Interviewer: The target is a peptidase A2 domain-containing protein from Thermoplasmata.

Target sequence: MVSLSYAFTPYEVGKKTILRPMLPVVLKKDDIAFPTVLLVDSGADYSMLTKDIVRDALNVDLSTLKKEGKTSGITGETEIAWINVKMGFGQRDIYFEEEISFQVPLDEGKDPPLPLLGRDPFFYRYRVDYRMGFTTDSSLGKFVIYPEKHKRSSAKYRQPIKIKKKGSVEQIFSL

Starting minibinder sequence: MKRKLTKKERKELGKEMKKNKKSTKRYAKRRGISEDELIEELARAFEVMLGLDKADVIEVLRSI

Backbone model:
């Protein structure tokens, strides 16, 4: 059975430590492969990148993106665009790549504090198990990602594609 | 266990991250963080993703 196990990342928020499920990924667009982390967010319908990731890290002109009306969220209404980005993630010799359509807020000041990995399509293809209680050996807990088995054949429900290499630097930068 | 980069891996990581150097600098500036702070974040990603020693990765990233 294939699974990927990650520790939660501690963040200091005021006087408290908050554990967040941050997934290390490589975002791939055109000739750029950019390693970063995404917040795994089951409360988000769709994945979302910040303008600085899209414009500055991935070197994409925001004006070229396909616009879609306004959307409401925690930060209020904003105009959004969509960008298709290949997202690679994995551990050691187990590596997956997924094509993800990310929302990008176009209005100034509307970026989320952290880029988000939302439900569609990721949670249709992977199960995420949060293990934060005392049933884990770690004070940081862990979240575990499993590829899902699907009975449907639509693109949304397609079997995750496992790309298996020696867990090399070469693998994660392959475009 | 975190592992040290091999000579081949150091060369490949350096090559690939050098391709991203301009974008990385631009991204750090836009976020209002230092390049050293961003290198720390990237090294953590590699530590988790590939099981690599973070200090070893930082050494490579600082050298480009």
């Amino acid at each position: 059975m294939v699974s990927l196990s990650y520790a939660f990342t501690p963040y200091e928020v005021g006087k408290k430590t908050i554990l967040r499920p941050m997934l290390p990924v490589v975002l791939k667009k055109d000739d750029i492969a950019f390693p970063t982390v995404l917040l795994v967010d089951s409360g988000a319908d769709y994945s979302m990148l910040t303008k600085d990731i899209v414009r500055d890290a991935l070197n994409v002109d925001l004006s070229t993106l396909k616009k879609e009306g306004k959307t409401s969220g925690i930060t209020g209404e904003t105009e959004i665009a969509w960008i298709n980005v290949k997202m690679g993630f994995g551990q050691r010799d187990i590596y997956f790549e997924e094509e993800i359509s990310f929302q990008v807020p176009l209005d100034e000041g509307k970026d989320p504090p952290l880029p988000l990995l939302g439900r569609d399509p990721f949670f249709y293809r992977y199960r995420v198990d949060y293990r934060m209680g005392f049933t884990t050996d770690s004070s940081l807990g862990k979240f575990v990602i499993y590829p899902e088995k699907h009975k449907r054949s639509s693109a949304k429900y397609r079997q995750p594609i496992k790309i298996k290499k020696k867990g090399s630097v070469e693998q994660i930068f392959s475009l | 266990m975190k592992r040290k980069l091999t000579k081949k891996e150091r060369k490949e990581l350096g090559k690939e991250m050098k391709k991203n150097k301009k974008s990385t600098k631009r991204y750090a500036k836009r976020r209002g963080i230092s390049e050293d702070e961003l290198i720390e974040e990237l090294a953590r990603a590699f530590e988790v993703m590939l099981g690599l020693d973070k200090a070893d990765v930082i050494e490579v990233l600082r050298s480009i």

Designer: All structures and binding effects here are model predictions, and experiments might show something different.

Interviewer: The first round is L13S+V48N, one change in each of the binder's first two helices. What happens?

Designer: The pair is predicted to weaken binding. In the starting design, our template, V48 rests against the target's Y6 and P24, while L13 only grazes its V169 and F173. The variant has no reliable pose. Polar side chains probably suit these nonpolar surroundings poorly, though either change could be responsible.

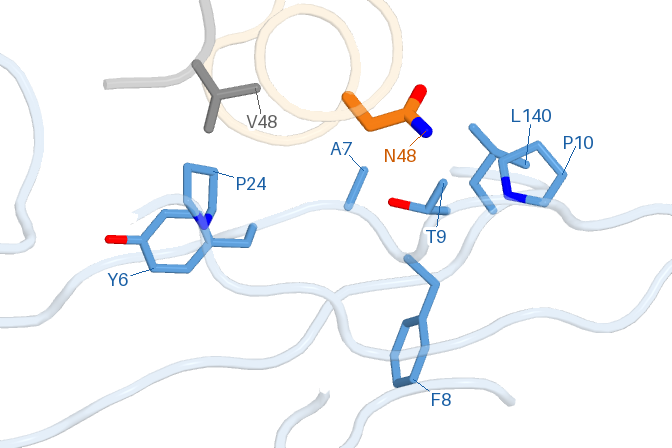
V48N, overlaid on the earlier pose near target Y6 and P24, with the old side chain gray, the new one orange and target residues blue. In every panel, a dashed line is a polar contact in that particular model; some don't hold up in repeat predictions, and the text doesn't count them.

Interviewer: What about M17H+R30W, both in helix 1?

Designer: That combination underperforms in silico. Binder M17 lies against target P35, and binder R30 against target D52. The new contacts are uncertain, but histidine is more polar than methionine, and tryptophan removes a positive charge beside an aspartate. Either might matter.

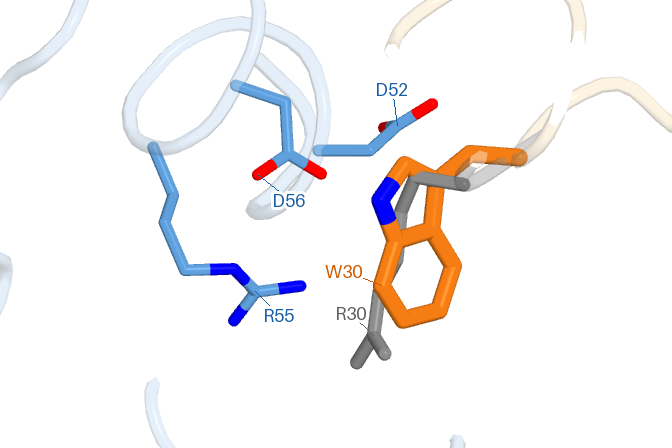
R30W with target D52, R55 and D56.

Interviewer: How does Y27M+L50V fare?

Designer: It is expected to reduce affinity. In helix 1, Y27 contacts the target's I53; in helix 2, L50 nestles against its G167, S168, V169 and I172. No convincing placement emerges for the variant. Both replacements remain hydrophobic but are smaller, so lost packing at one or both sites is a plausible cause.

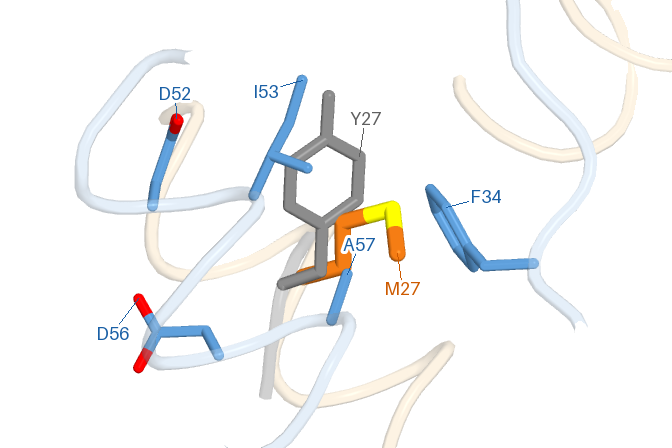
Y27M, superimposed on the earlier pose, with target F34, D52, I53 and A57.

Interviewer: And N20A on its own, in helix 1?

Designer: The calculation disfavors it. The binder's N20 forms a hydrogen bond to the backbone of A33, in a target strand. Alanine's methyl group cannot make that bond, which may be why the complex is no longer modelled with confidence.

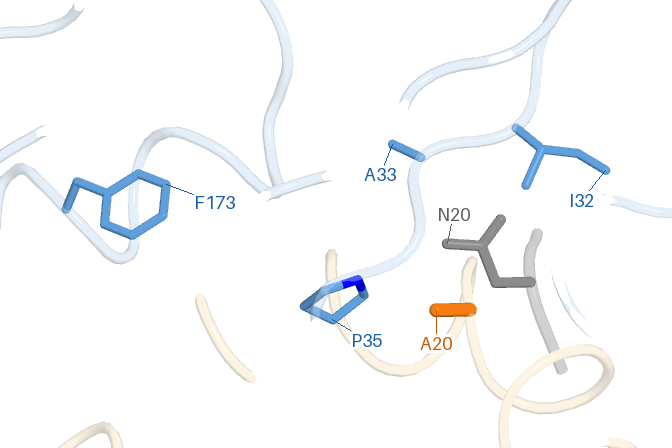
N20A beside target I32, A33, P35 and F173.

Interviewer: What does E12R do, earlier in the same helix?

Designer: It is predicted to strengthen binding, and becomes the template. The glutamate simply leaned on target V169. Arginine keeps that contact and adds a salt bridge with target E170 and a hydrogen bond to the backbone of target F173. Nearby, binder E9 gains a hydrogen bond to V169's backbone. A long, positive hydrogen-bond donor seems a better partner than an acid for this glutamate-bearing target helix.

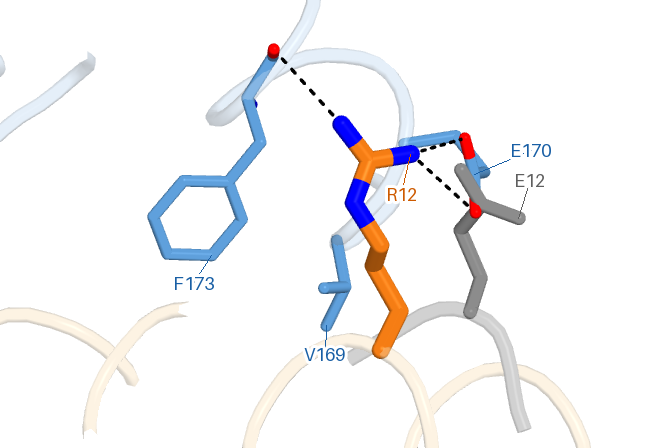
E12R with target V169, E170 and F173.

Interviewer: Next comes E9Q+E41F. What is the result?

Designer: It underperforms the new template by a wide margin in silico. E9 has its packing and backbone bond with target V169, and E41, in helix 2, hydrogen-bonds to target Y11. Phenylalanine cannot supply that bond, and both changes remove a negative charge. With no dependable pose, I can't divide the loss between them.

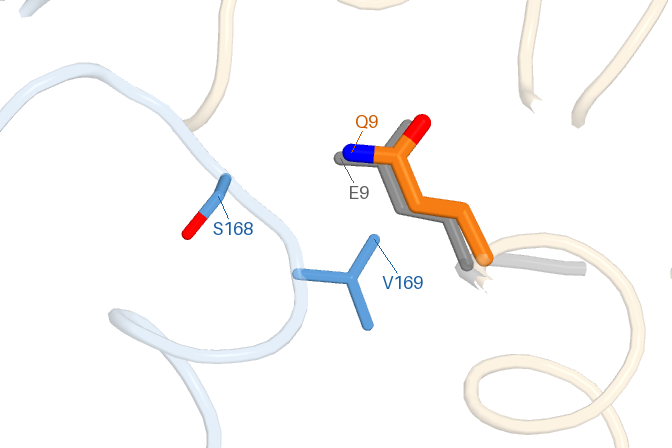
E9Q, placed on the earlier pose, near target S168 and V169.

Interviewer: What happens with N20L?

Designer: It is expected to reduce affinity sharply. In this template, binder N20 sits against target F34. Leucine might seem a good neighbor for an aromatic ring, yet the variant's position is unresolved. Taken with the alanine result, this suggests that the polar amide matters along this strand.

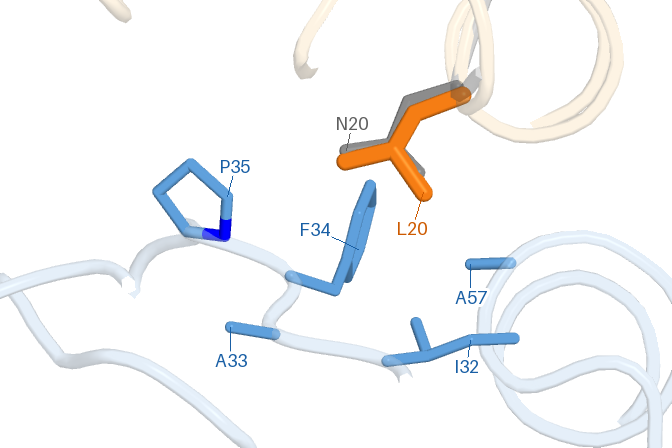
N20L, overlaid on the earlier pose, with target I32, A33, F34 and P35.

Interviewer: How about F46Y, in helix 2?

Designer: Tyrosine is disfavored by the calculation. The binder's F46 packs against the target's P35 and F173, a nonpolar setting. The variant gives no trustworthy contacts, but the added hydroxyl may crowd the site or lack a hydrogen-bonding partner.

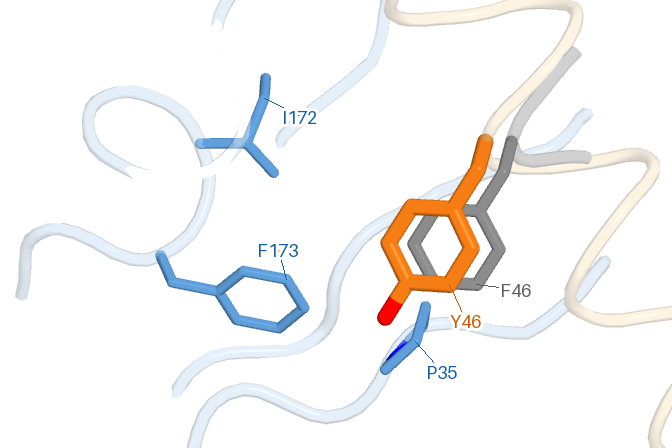
F46Y among target P35, I172 and F173.

Interviewer: And R12K+F46W?

Designer: Together they are predicted to weaken binding, and the binder's placement is uncertain. Lysine keeps the charge but may be unable to span target E170 and the F173 backbone as arginine does. Tryptophan may be too bulky for phenylalanine's place against target P35 and F173. Neither explanation is tested separately.

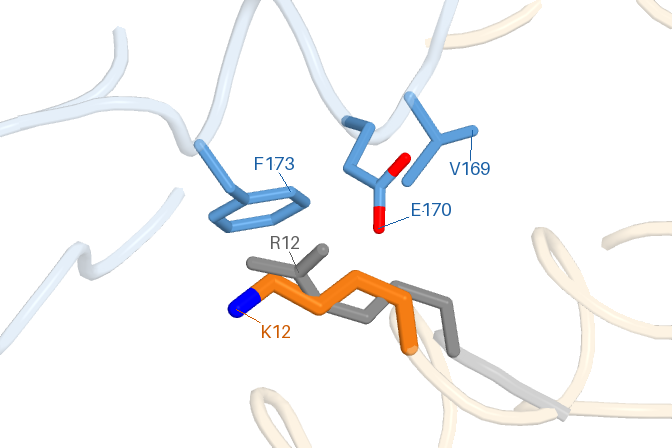
R12K with target V169, E170 and F173.

Interviewer: What does F46S give?

Designer: It underperforms badly in silico, with no clear binding arrangement. Small, polar serine would leave much of the space by target P35 and F173 unfilled. Since tyrosine also falls short, the site appears to want both phenylalanine's size and its nonpolar ring.

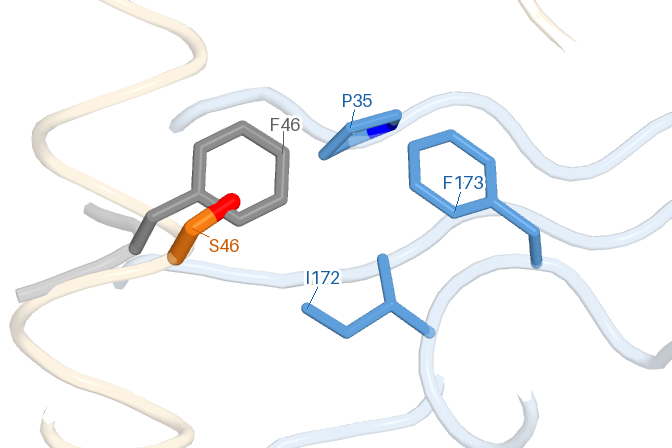
F46S beside target P35, I172 and F173.

Interviewer: What about reversing a charge in helix 2 with E41K?

Designer: That is expected to reduce affinity greatly. Binder E41 can accept a hydrogen bond from target Y11, which lysine's charged amine cannot. Losing that bond could explain the lack of a settled pose, and would fit the earlier round containing E41F, though the charge itself may also matter.

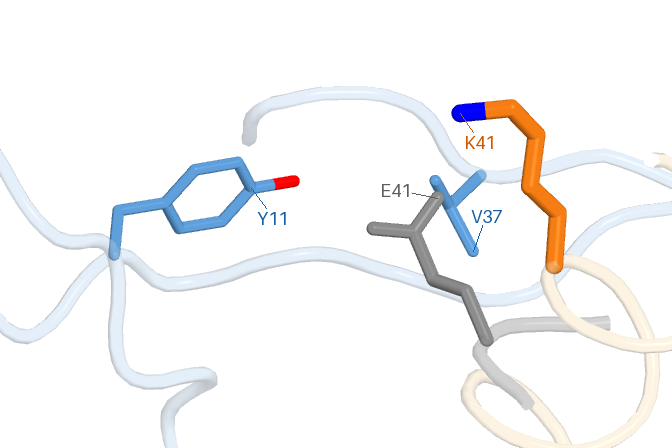
E41K with target Y11 and V37.

Interviewer: How does R31S+M49R compare with the template?

Designer: The calculation strongly disfavors it. R31, in helix 1, touches target L114. M49, in helix 2, lies across the target's P24, V25, V26 and I172, and its backbone hydrogen-bonds to that of target R92. The variant cannot be placed reliably. Putting a charge into that hydrophobic patch looks costly, but shortening R31 may contribute too.

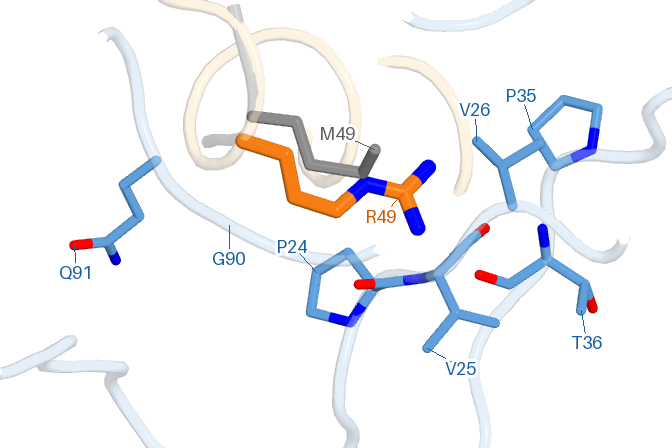
M49R, superimposed on the earlier pose, near target P24, V25, V26 and P35.

Interviewer: What comes of S23G+R26K, both in helix 1?

Designer: This pair is predicted to strengthen binding substantially, and it is carried forward as the template. Binder S23 pressed on target D56 and A57, whereas glycine only brushes those and target D52. K26 keeps the packing and salt bridge that R26 had with D56. Elsewhere, binder F46 gains contact with target I172.

Glycine usually destabilizes helices, but removing a side chain here might let the binder settle more snugly. That is a guess: the local contacts don't explain so large a gain, and neither change is tried alone.

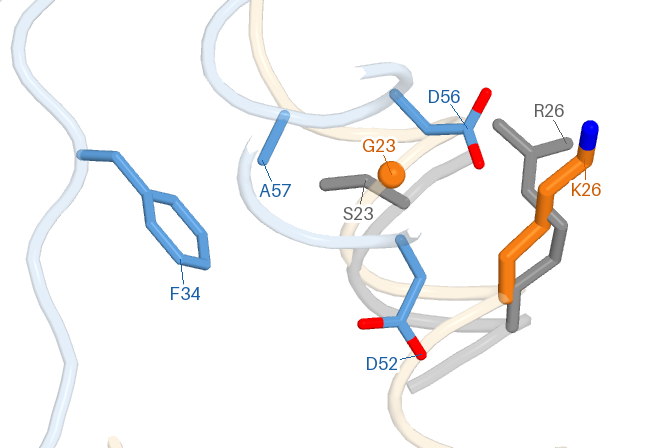
S23G+R26K with target F34, D52, D56 and A57.

Interviewer: And E41H+M49V, in helix 2?

Designer: It falls far short of the template in silico. Binder E41 now lies against target V37, while M49 still covers target P24, V25 and V26 and bonds to the R92 backbone. The variant's contacts are unknown. Short, branched valine may lack methionine's reach, but histidine also removes the charge at 41, so the cause is ambiguous.

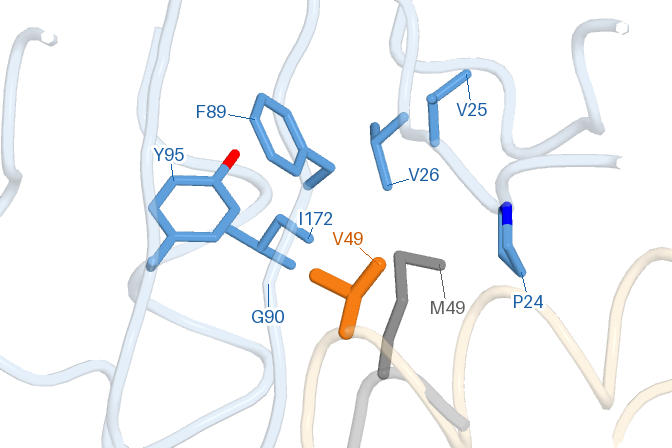
M49V near target P24, V25, V26 and I172.

Interviewer: What is the effect of Y27W?

Designer: It is expected to reduce affinity considerably. The binder's Y27 fits against the target's D52, I53 and P115, but tryptophan retains only the P115 contact. Binder R30 also loses its hydrogen bond to target T50. The larger ring apparently cannot sit as tyrosine does, and disturbs its neighbor as well.

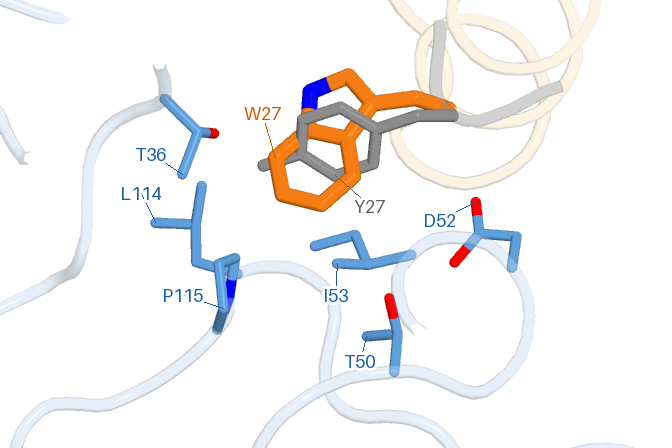
Y27W with target T50, D52, I53 and P115.

Interviewer: How does M49W+L52Y do?

Designer: It is heavily disfavored by the calculation, with no credible pose. Binder L52, in the loop after helix 2, has only glancing contact with target V169. M49 is much more involved, so a rigid ring fitting poorly against target P24, V25 and V26 is a reasonable suspect, though the tyrosine cannot be excluded.

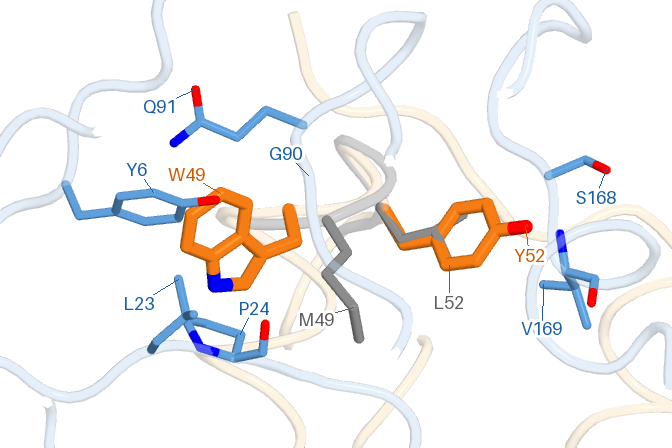
M49W+L52Y, overlaid on the earlier pose, with target Y6, P24, S168 and V169.

Interviewer: What about N20S+R31K?

Designer: These changes are predicted to weaken binding markedly, and the binder adopts a different pose. N20 had a hydrogen bond to the target's A33 backbone and packed against its F34; serine only skims A33, F34 and P35. At binder position 31, contact with target L114 gives way to packing and a salt bridge with target D52. Serine may be too short to anchor the helix, though either change could drive the shift. A new salt bridge is evidently no guarantee of a better prediction.

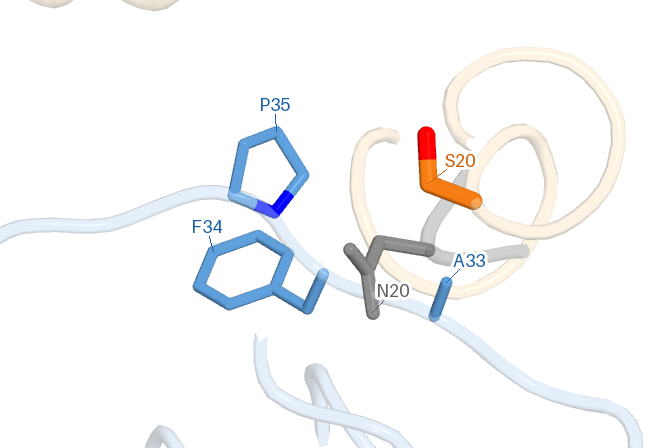
N20S, with the old binder laid onto the new pose, beside target A33, F34 and P35.

Interviewer: Which design comes out best overall?

Designer: The one carrying E12R+S23G+R26K. Its interface is modelled with confidence, and it far outperforms the starting design in silico.

Its sequence is: MKRKLTKKERKRLGKEMKKNKKGTKKYAKRRGISEDELIEELARAFEVMLGLDKADVIEVLRSI

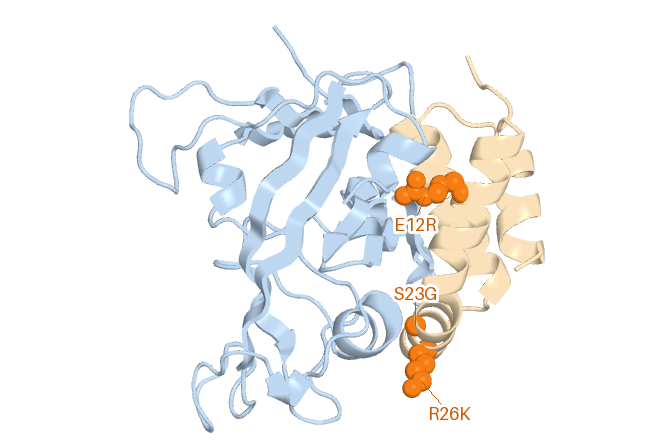
The whole final complex, with the target pale blue, the binder pale orange and side chains that differ from the start as orange spheres.

Interviewer: So what does this target want from a binder?

Designer: The predictions favor a closely fitted hydrophobic center. On binder helix 2, that means phenylalanine at 46 against target P35, I172 and F173, flexible methionine at 49 across target P24 to V26, and nonpolar V48 and L50 alongside. Helix 1 adds L13 and M17 against target F173. Of these positions, only 46 is tested alone.

Around that center, they favor specific polar partners: arginine at binder position 12 for target E170 and the F173 backbone, asparagine at 20 for the target's A33 backbone, and glutamate at 41 near target Y11 and V37. Facing the target's acidic D52 and D56, they favor positive K26 and R30, with glycine at 23 supported only in combination with K26. Tyrosine at 27 fits against target I53 and P115.

The calculations argue against replacing N20 with a nonpolar residue, reversing the charge at 41, enlarging Y27, or making F46 smaller or more polar. Every round that replaces M49 also fares much worse, though always with a second change present. Extra bulk is never rewarded in these predictions when it comes as a larger ring, while the improvements come from rounds that match a charge or trim side chains and leave the hydrophobic center intact.